# Edits to a minibinder against a Prevotella disiens protein

The target was the endonuclease YhcR N-terminal domain-containing protein from Prevotella disiens, possibly a single domain of it.

Target sequence: MLTSCTKIIYEDFDPNNEQHENTEQTNNGEDKNQDEKNENVVVSVAEFIQNDYSQKSVWVKGYIVGCCYQNIKNAVWTPPFPYDTSILLADEPGETDSKKVIAIQLKTKEDKETLGLHSNPQLYNEEIKFFGKKQKYLGIWGIKE

Starting binder sequence: QSSDREIIILRRLFKRIWKDVSKNGELKREARKLRLAALRGEPNPLRAFRRFAKRNGLEKYIAELQ

The two are predicted to dock like this:
Amino acid sequence: MLTSCTKIIYEDFDPNNEQHENTEQTNNGEDKNQDEKNENVVVSVAEFIQNDYSQKSVWVKGYIVGCCYQNIKNAVWTPPFPYDTSILLADEPGETDSKKVIAIQLKTKEDKETLGLHSNPQLYNEEIKFFGKKQKYLGIWGIKE
Amino acid sequence: QSSDREIIILRRLFKRIWKDVSKNGELKREARKLRLAALRGEPNPLRAFRRFAKRNGLEKYIAELQ
Repeated sequence: MLTSCTKIIYEDFDPNNEQHENTEQTNNGEDKNQDEKNENVVVSVAEFIQNDYSQKSVWVKGYIVGCCYQNIKNAVWTPPFPYDTSILLADEPGETDSKKVIAIQLKTKEDKETLGLHSNPQLYNEEIKFFGKKQKYLGIWGIKE
Repeated sequence: QSSDREIIILRRLFKRIWKDVSKNGELKREARKLRLAALRGEPNPLRAFRRFAKRNGLEKYIAELQ
């Protein structure tokens, strides 16, 4: 575990659990031969929402279309942007349909100051790639740290 | 190693340096440009970080990359 990238990912991503993946599920000993193939695959937001990745981190590409706080119902889709705590990615610039976006948590001070739309309104409708595990966040699918 | 590992390592390094970097407006702008270049898919993001760190006296943060 310490000799692999998973230590870095889990320590940053899993501060609430303190453990790497729980032994009850991930220790079943099944073949994981496809793990390296994901580094070159970048999925759309629609694909990210539809697919099950079974704990695997994936690359997702999308436009930054809004920011949000606590729950997707609080999304702000147009300037001015009041929050740096999360951003919303969509396959199309200008998207405002909450069913077509995913939420990216901006947990660290660096993430907030670099990617937050309150601090960086010029990033609105810019396209980025983001890497992480699919999980629920703000009541929709997304990536948490 | 893969580019995925480099991005993960970068997120950790940016978290570590931010206390020092955020106090200097020019460093902050340069660091943000590096992070965004990586997120936009520009190649060799860890190499770019290494150069940034060496130029700005932040070598202590890159020792773990050696």

None of these binders was made or assayed; all structures and binding effects are predictions.

## 1. p.Leu36Glu

Leu36, in the binder's second helix, packed against target Thr114 and Leu123. In the p.Leu36Glu variant, predicted binding was much weaker than in the running best, here the starting design. No reliable pose emerged, but a carboxylate is probably costly to bury where leucine had covered a largely nonpolar patch.

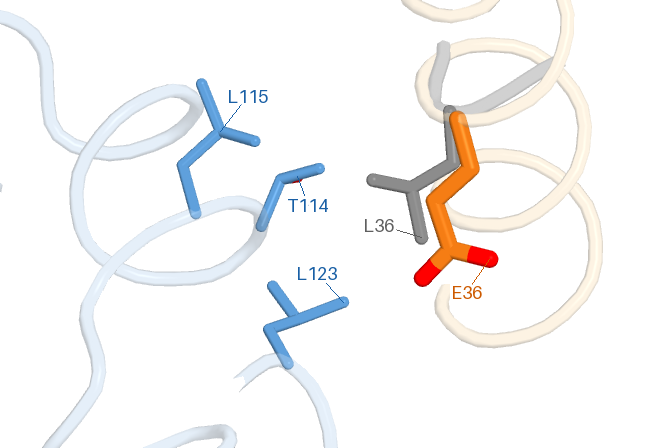
The p.Leu36Glu variant laid onto the earlier pose near Thr114, Leu115 and Leu123, with the old side chain gray, the new one orange and target residues blue. Here and below, any dashes link polar atoms that lie close in one sampled model; a bond that most other predictions lack is treated as absent in the text.

## 2. p.Phe14Glu

Phe14, in the binder's first helix, lay against target Glu110. With p.Phe14Glu, modelled binding dropped sharply. The variant could not be placed with confidence. The edit presumably traded a broad packing surface for repulsion between neighboring acids.

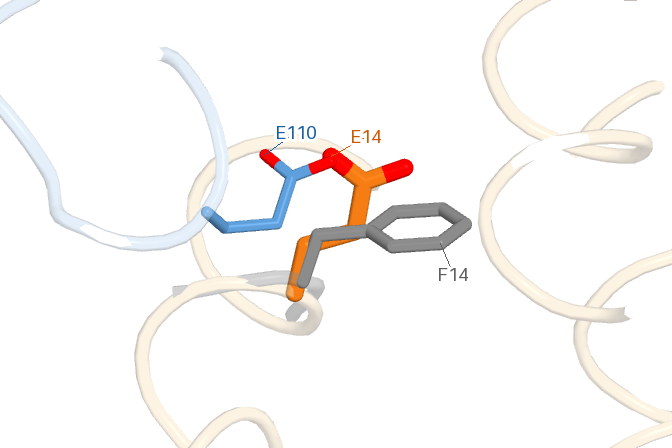
The p.Phe14Glu variant laid onto the earlier pose beside target Glu110.

## 3. p.Leu36Phe + p.Leu39Ile

In the binder's second helix, Leu36 touched target Thr114 and Leu123, while Leu39 packed on target Leu115 and formed a backbone-to-backbone hydrogen bond with target Lys129. The predicted verdict was greatly reduced binding, with no dependable pose. Both replacements were hydrophobic, so shape may matter here: phenylalanine is bulkier than leucine, and isoleucine branches closer to the backbone. Neither edit could be blamed individually.

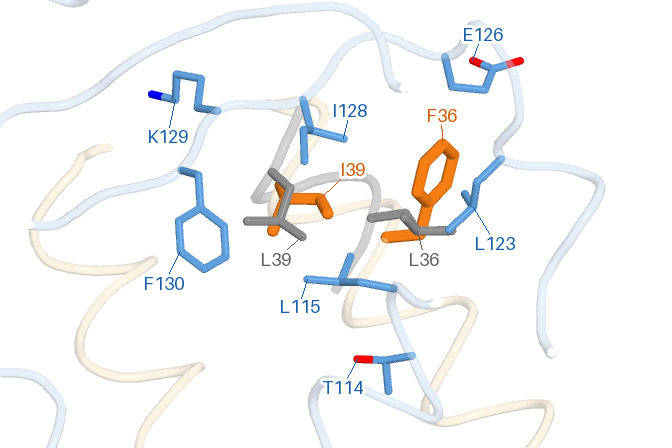
The p.Leu36Phe + p.Leu39Ile edits with target Thr114, Leu115, Leu123, Glu126, Ile128, Lys129 and Phe130.

## 4. p.Lys28His + p.Arg32His

Earlier in the same binder helix, Lys28 packed against and formed a salt bridge with target Glu113, and Arg32 rested on target Thr114. Against the running best, the double variant lost heavily on predicted affinity. Its placement was uncertain. Histidine, shorter and mostly uncharged, probably supplied neither the reach nor the charge suited to this acidic target helix, although the two effects were not separated.

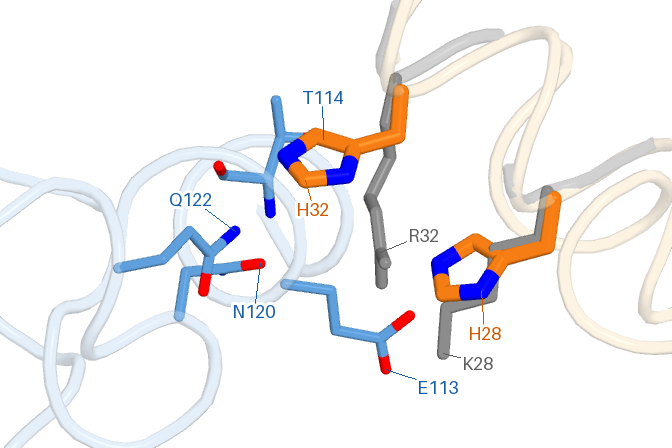
The p.Lys28His + p.Arg32His variant laid onto the earlier pose near target Glu113, Thr114, Asn120 and Gln122.

## 5. p.Ser2Asp

Ser2, in the binder's N-terminal loop, had no persistent contact with the target. The computed outcome of p.Ser2Asp for target engagement was essentially no change, and the edit was not kept. The pose shifted, but aspartate also found no lasting partner, which likely explained its lack of effect.

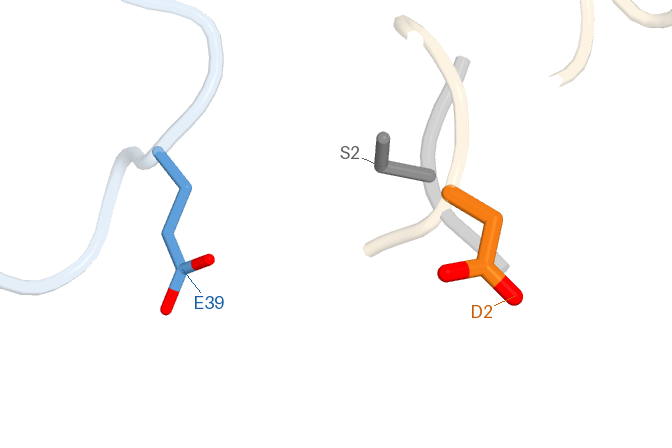
The p.Ser2Asp edit with target Glu39.

## 6. p.Lys28Leu

Binder Lys28, which both packed on target Glu113 and paired with its charge, was now replaced alone. Judged against the running best, the p.Lys28Leu variant's predicted hold on the target was looser. No trustworthy pose was obtained. Leucine can pack but cannot form a salt bridge, suggesting that the lysine's charge mattered.

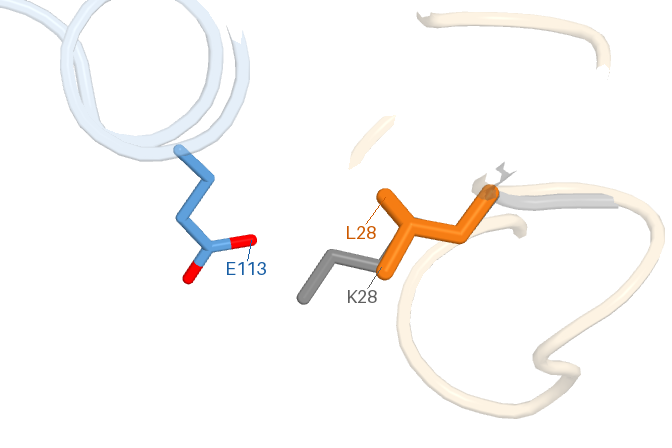
The p.Lys28Leu variant laid onto the earlier pose beside target Glu113.

## 7. p.Lys28Asp + p.Arg32Lys

These edits replaced the binder's partners for target Glu113 and Thr114, respectively. In the resulting variant, modelled binding was weaker than in the running best, and the pose was unresolved. Asp28 would face a like charge on Glu113, a plausible cause. Lys32 preserved the positive charge, but its own effect remained unknown.

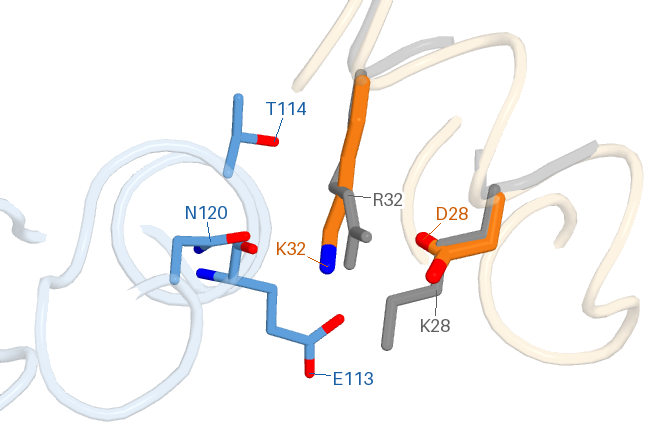
The p.Lys28Asp + p.Arg32Lys variant laid onto the earlier pose near target Glu113, Thr114 and Asn120.

## 8. p.Arg32Pro

Arg32 packed on target Thr114 from within the binder's second helix. With p.Arg32Pro, predicted binding fell, and no convincing arrangement of the complex was found. Proline lacks both a long side chain and the backbone amide hydrogen that a helix uses, so lost packing and distortion were both possible.

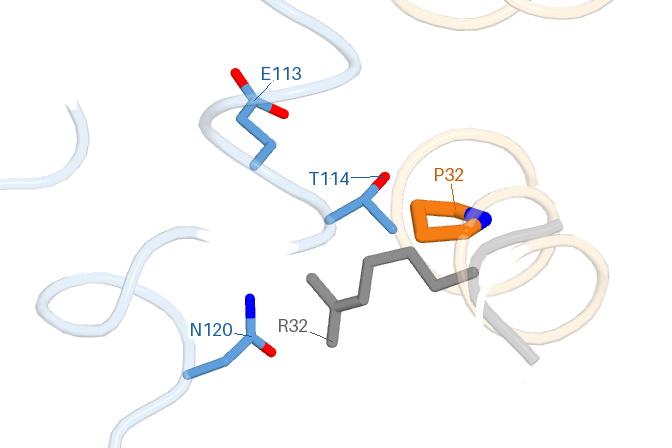
The p.Arg32Pro edit with target Glu113, Thr114 and Asn120.

## 9. p.Ile7His

Ile7, in the binder's first helix, packed on Trp59 in a target strand. The predicted verdict on p.Ile7His was improved binding, and this variant became the running best. In a shifted pose, His7 touched both Trp59 and target Phe131. A flat ring probably fitted these aromatic side chains better than branched isoleucine had.

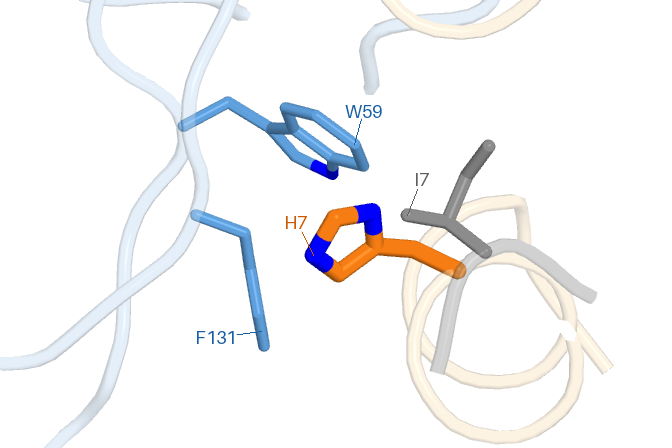
The p.Ile7His edit with target Trp59 and Phe131, the old binder laid onto the new pose.

## 10. p.Trp18Phe

Trp18, in the binder's first helix, packed on target Lys109 and Glu110 and hydrogen-bonded to target Glu113. Against the running best, which now carried His7, p.Trp18Phe lost by a wide margin on computed affinity.

Phe18 touched Glu110 and Glu113, but no longer reached Lys109 and could not donate a hydrogen bond. As the pose moved, binder Lys28 lost its packing on Glu113, and binder Arg35 its packing and salt bridge with Glu110. The larger indole ring seemed to help seat both binder helices.

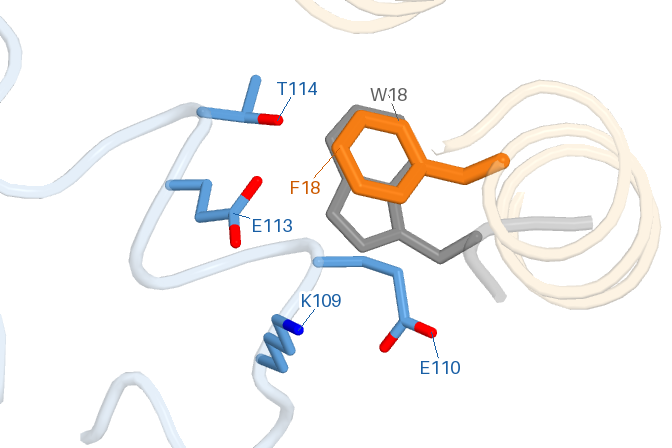
The p.Trp18Phe edit with target Lys109, Glu110, Glu113 and Thr114.

## 11. p.Ser22Glu

Ser22, in the binder's first helix, only grazed target Lys109 and Glu113. The modelled outcome of p.Ser22Glu was no appreciable change in engagement, and it was not carried forward.

Glu22 packed against Lys109 and formed a salt bridge with it, but also lay near the like charge of Glu113. The pose shifted, and binder Trp18 lost its hydrogen bond to Glu113. Gains and losses may have cancelled, which also suggested that this hydrogen bond was not the whole of tryptophan's value.

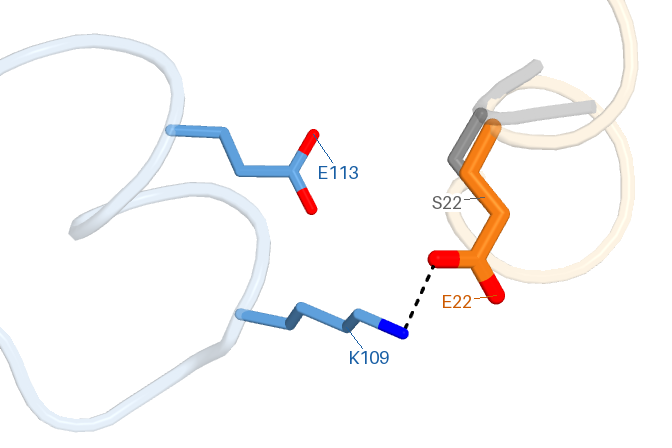
The p.Ser22Glu edit with target Lys109 and Glu113.

## 12. p.Arg47Ser + p.Lys54Asn

Arg47 and Lys54, in the binder's third helix, had no regular target partners. Judged against the running best, the variant's predicted hold was neither firmer nor looser, and neither edit was retained. Despite a change in pose, Ser47 and Asn54 also made no stable contact, consistent with this helix lying outside the interface.

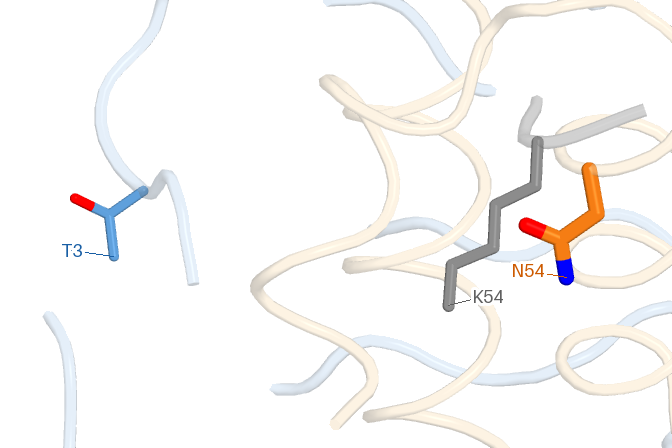
The p.Lys54Asn edit with target Thr3.

## 13. p.Arg11Glu + p.Lys54Arg

Arg11, in the binder's first helix, formed salt bridges with target Asp111 and Glu145, whereas binder Lys54 had no lasting contact. In the double variant, computed binding was far weaker than in the running best.

Glu11 merely brushed target Trp59, and Arg54 remained unengaged. In the altered pose, binder Asp4 and His7 left target Phe131 and engaged target Lys129, while binder Phe14 came off target Glu110. Charge reversal beside the target's acids was the likelier cause, although p.Arg11Glu was not examined alone.

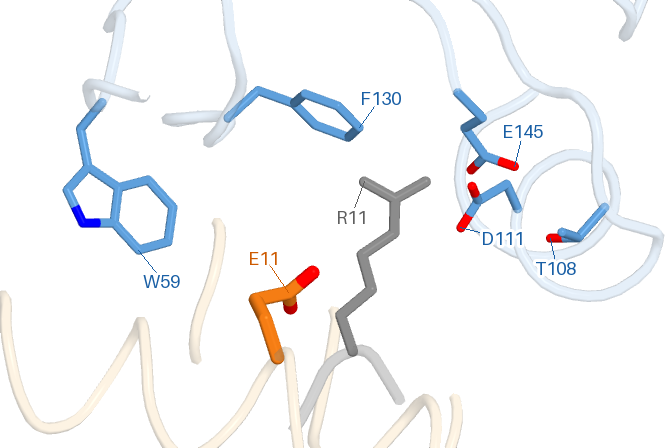
The p.Arg11Glu edit with target Trp59, Thr108, Asp111, Phe130 and Glu145.

## 14. p.Lys33Arg

Lys33 sat in the binder's second helix without consistently touching the target. With p.Lys33Arg, predicted binding held steady, and the running best was unchanged. Arg33 found no partner either, as might be expected of a conservative swap outside the interface. A shift in pose brought binder Gln1 against target Glu39, without evident benefit.

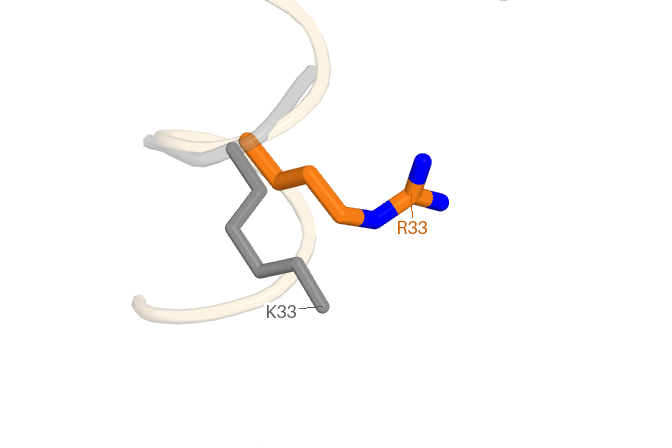
The p.Lys33Arg edit, with no target residue close enough to be drawn.

## 15. p.Leu36Pro

Binder Leu36 still packed on target Thr114 and Leu123. The computed verdict on p.Leu36Pro was severely reduced binding, and no credible pose resulted. Proline probably both stripped away that packing and disturbed the second helix. Together with the earlier variants here, this suggested a need for a leucine-like side chain on an intact helix.

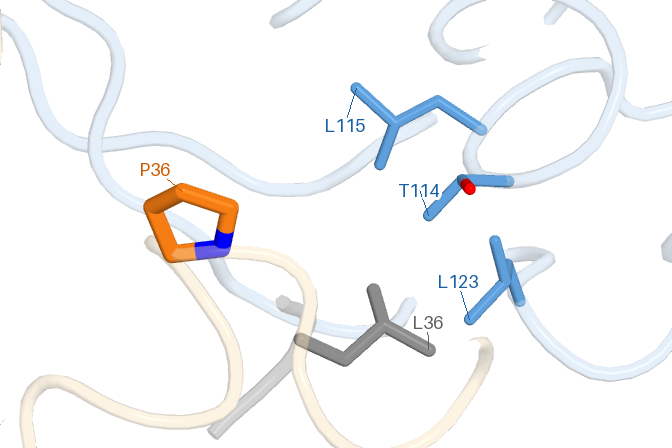
The p.Leu36Pro variant laid onto the earlier pose near target Thr114, Leu115 and Leu123.

## 16. p.Trp18Phe + p.Ala48Lys

Binder Trp18 contacted target Lys109, Glu110 and Glu113, while Ala48, in the binder's third helix, had no steady partner. Against the running best, the variant lost substantially on predicted affinity.

Phe18 again touched only Glu110 and Glu113, and Lys48 did not engage. The pose changed, and binder Lys15, Lys28 and Arg35 lost their packing on target Thr108, Glu113 and Glu110, respectively. Because p.Trp18Phe alone had produced a similarly large loss, it probably accounted for this one.

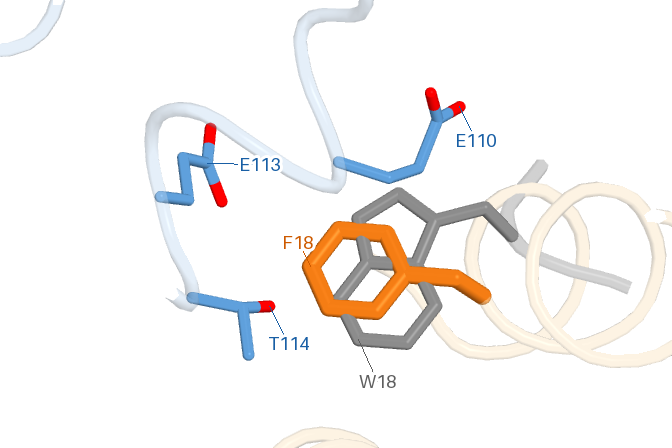
The p.Trp18Phe edit with target Glu110, Glu113 and Thr114, the old binder laid onto the new pose.

## 17. p.Pro43Gln

Pro43, in the loop between the binder's second and third helices, made no sustained target contact. The predicted outcome of p.Pro43Gln was no real change in engagement, so proline was kept. The pose moved, but Gln43 gained no regular partner, and the loop apparently tolerated a more flexible residue.

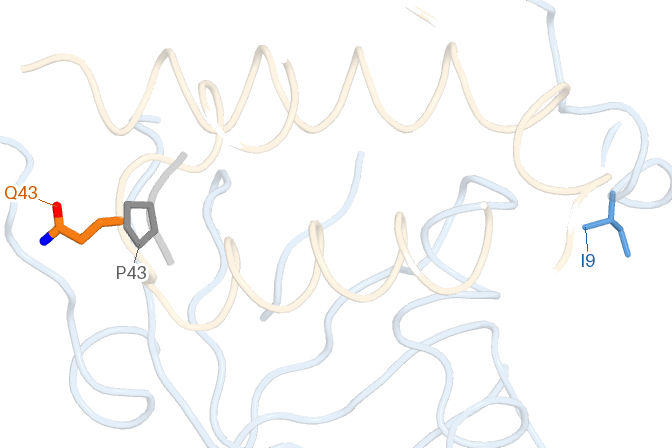
The p.Pro43Gln edit with target Ile9.

## 18. p.His7Phe + p.Arg47Leu

Binder His7 packed on target Trp59 and Phe131, and binder Arg47 lay outside the interface. Judged against the running best, the variant's modelled hold on the target was firmer, and both edits were carried forward.

In the adjusted pose, Phe7 kept those partners and added target Phe130, while Leu47 made no persistent contact. A larger, less polar ring plausibly suited this aromatic patch, but the pairing left the credit uncertain.

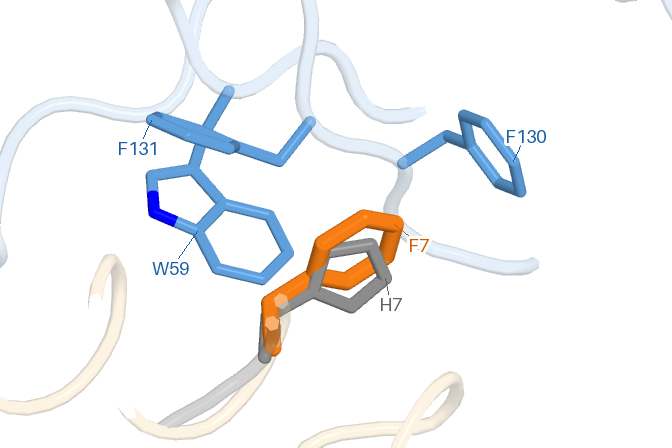
The p.His7Phe edit with target Trp59, Phe130 and Phe131, the old binder laid onto the new pose.

## 19. p.Ser2Met

In the running best, Ser2 of the binder's N-terminal loop only skimmed target Glu39. In the p.Ser2Met variant, predicted binding was stronger, and the edit was kept.

The pose shifted, Met2 packed on target Trp59, and binder Gln1 gained a hydrogen bond to target Lys129. Long, nonpolar methionine probably extended the cover over the aromatic patch. Short, charged aspartate had found no such contact, albeit in an earlier background.

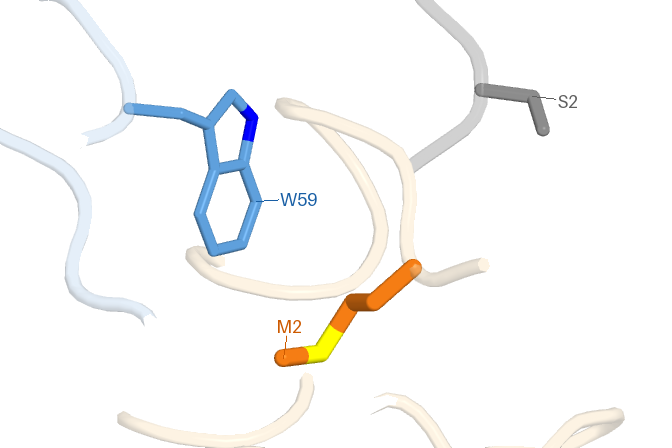
The p.Ser2Met edit with target Trp59, the old binder laid onto the new pose.

## The final design and the target's preferences

Design 19 was the best overall, differing from the start by p.Ser2Met + p.Ile7Phe + p.Arg47Leu. Its predicted binding was far better than the starting design's, and its interface was modelled with confidence.

Final binder sequence: QMSDREFIILRRLFKRIWKDVSKNGELKREARKLRLAALRGEPNPLLAFRRFAKRNGLEKYIAELQ

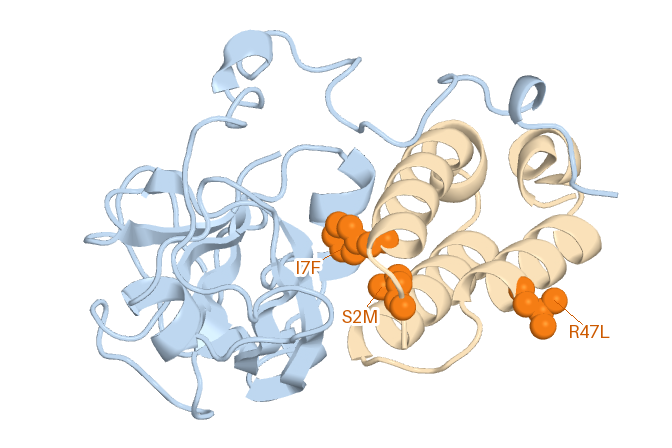
The whole final complex, with the target pale blue, the binder pale orange and side chains that differ from the start shown as orange spheres.

The predictions favored covering the target's aromatic strand residues, Trp59, Phe130 and Phe131, with a ring at binder position 7, and adding a long nonpolar side chain at position 2 against Trp59. Binder Asp4, never edited, hydrogen-bonded to Trp59 and packed on Phe131.

Along the target's acidic helix, they favored large aromatics and long basic side chains on the binder: Phe14 on Glu110, Trp18 across Lys109, Glu110 and Glu113, Arg11 paired with Asp111, Lys28 paired with Glu113, and Arg32 on Thr114. Binder Arg35 and Arg40, both unedited, formed further salt bridges, the former with target Glu110 and Asp111 and the latter with target Glu126. The predictions also favored retaining binder Leu36 against target Leu123 and binder Leu39 against target Leu115 and Ile128, though Leu39 was changed only in combination.

They disfavored variants with acids at binder positions 11, 14, 28 or 36, an uncharged residue at 28, phenylalanine in place of Trp18, or proline at 32 or 36. Edits confined to the third helix, position 33 or position 43 made little predicted difference.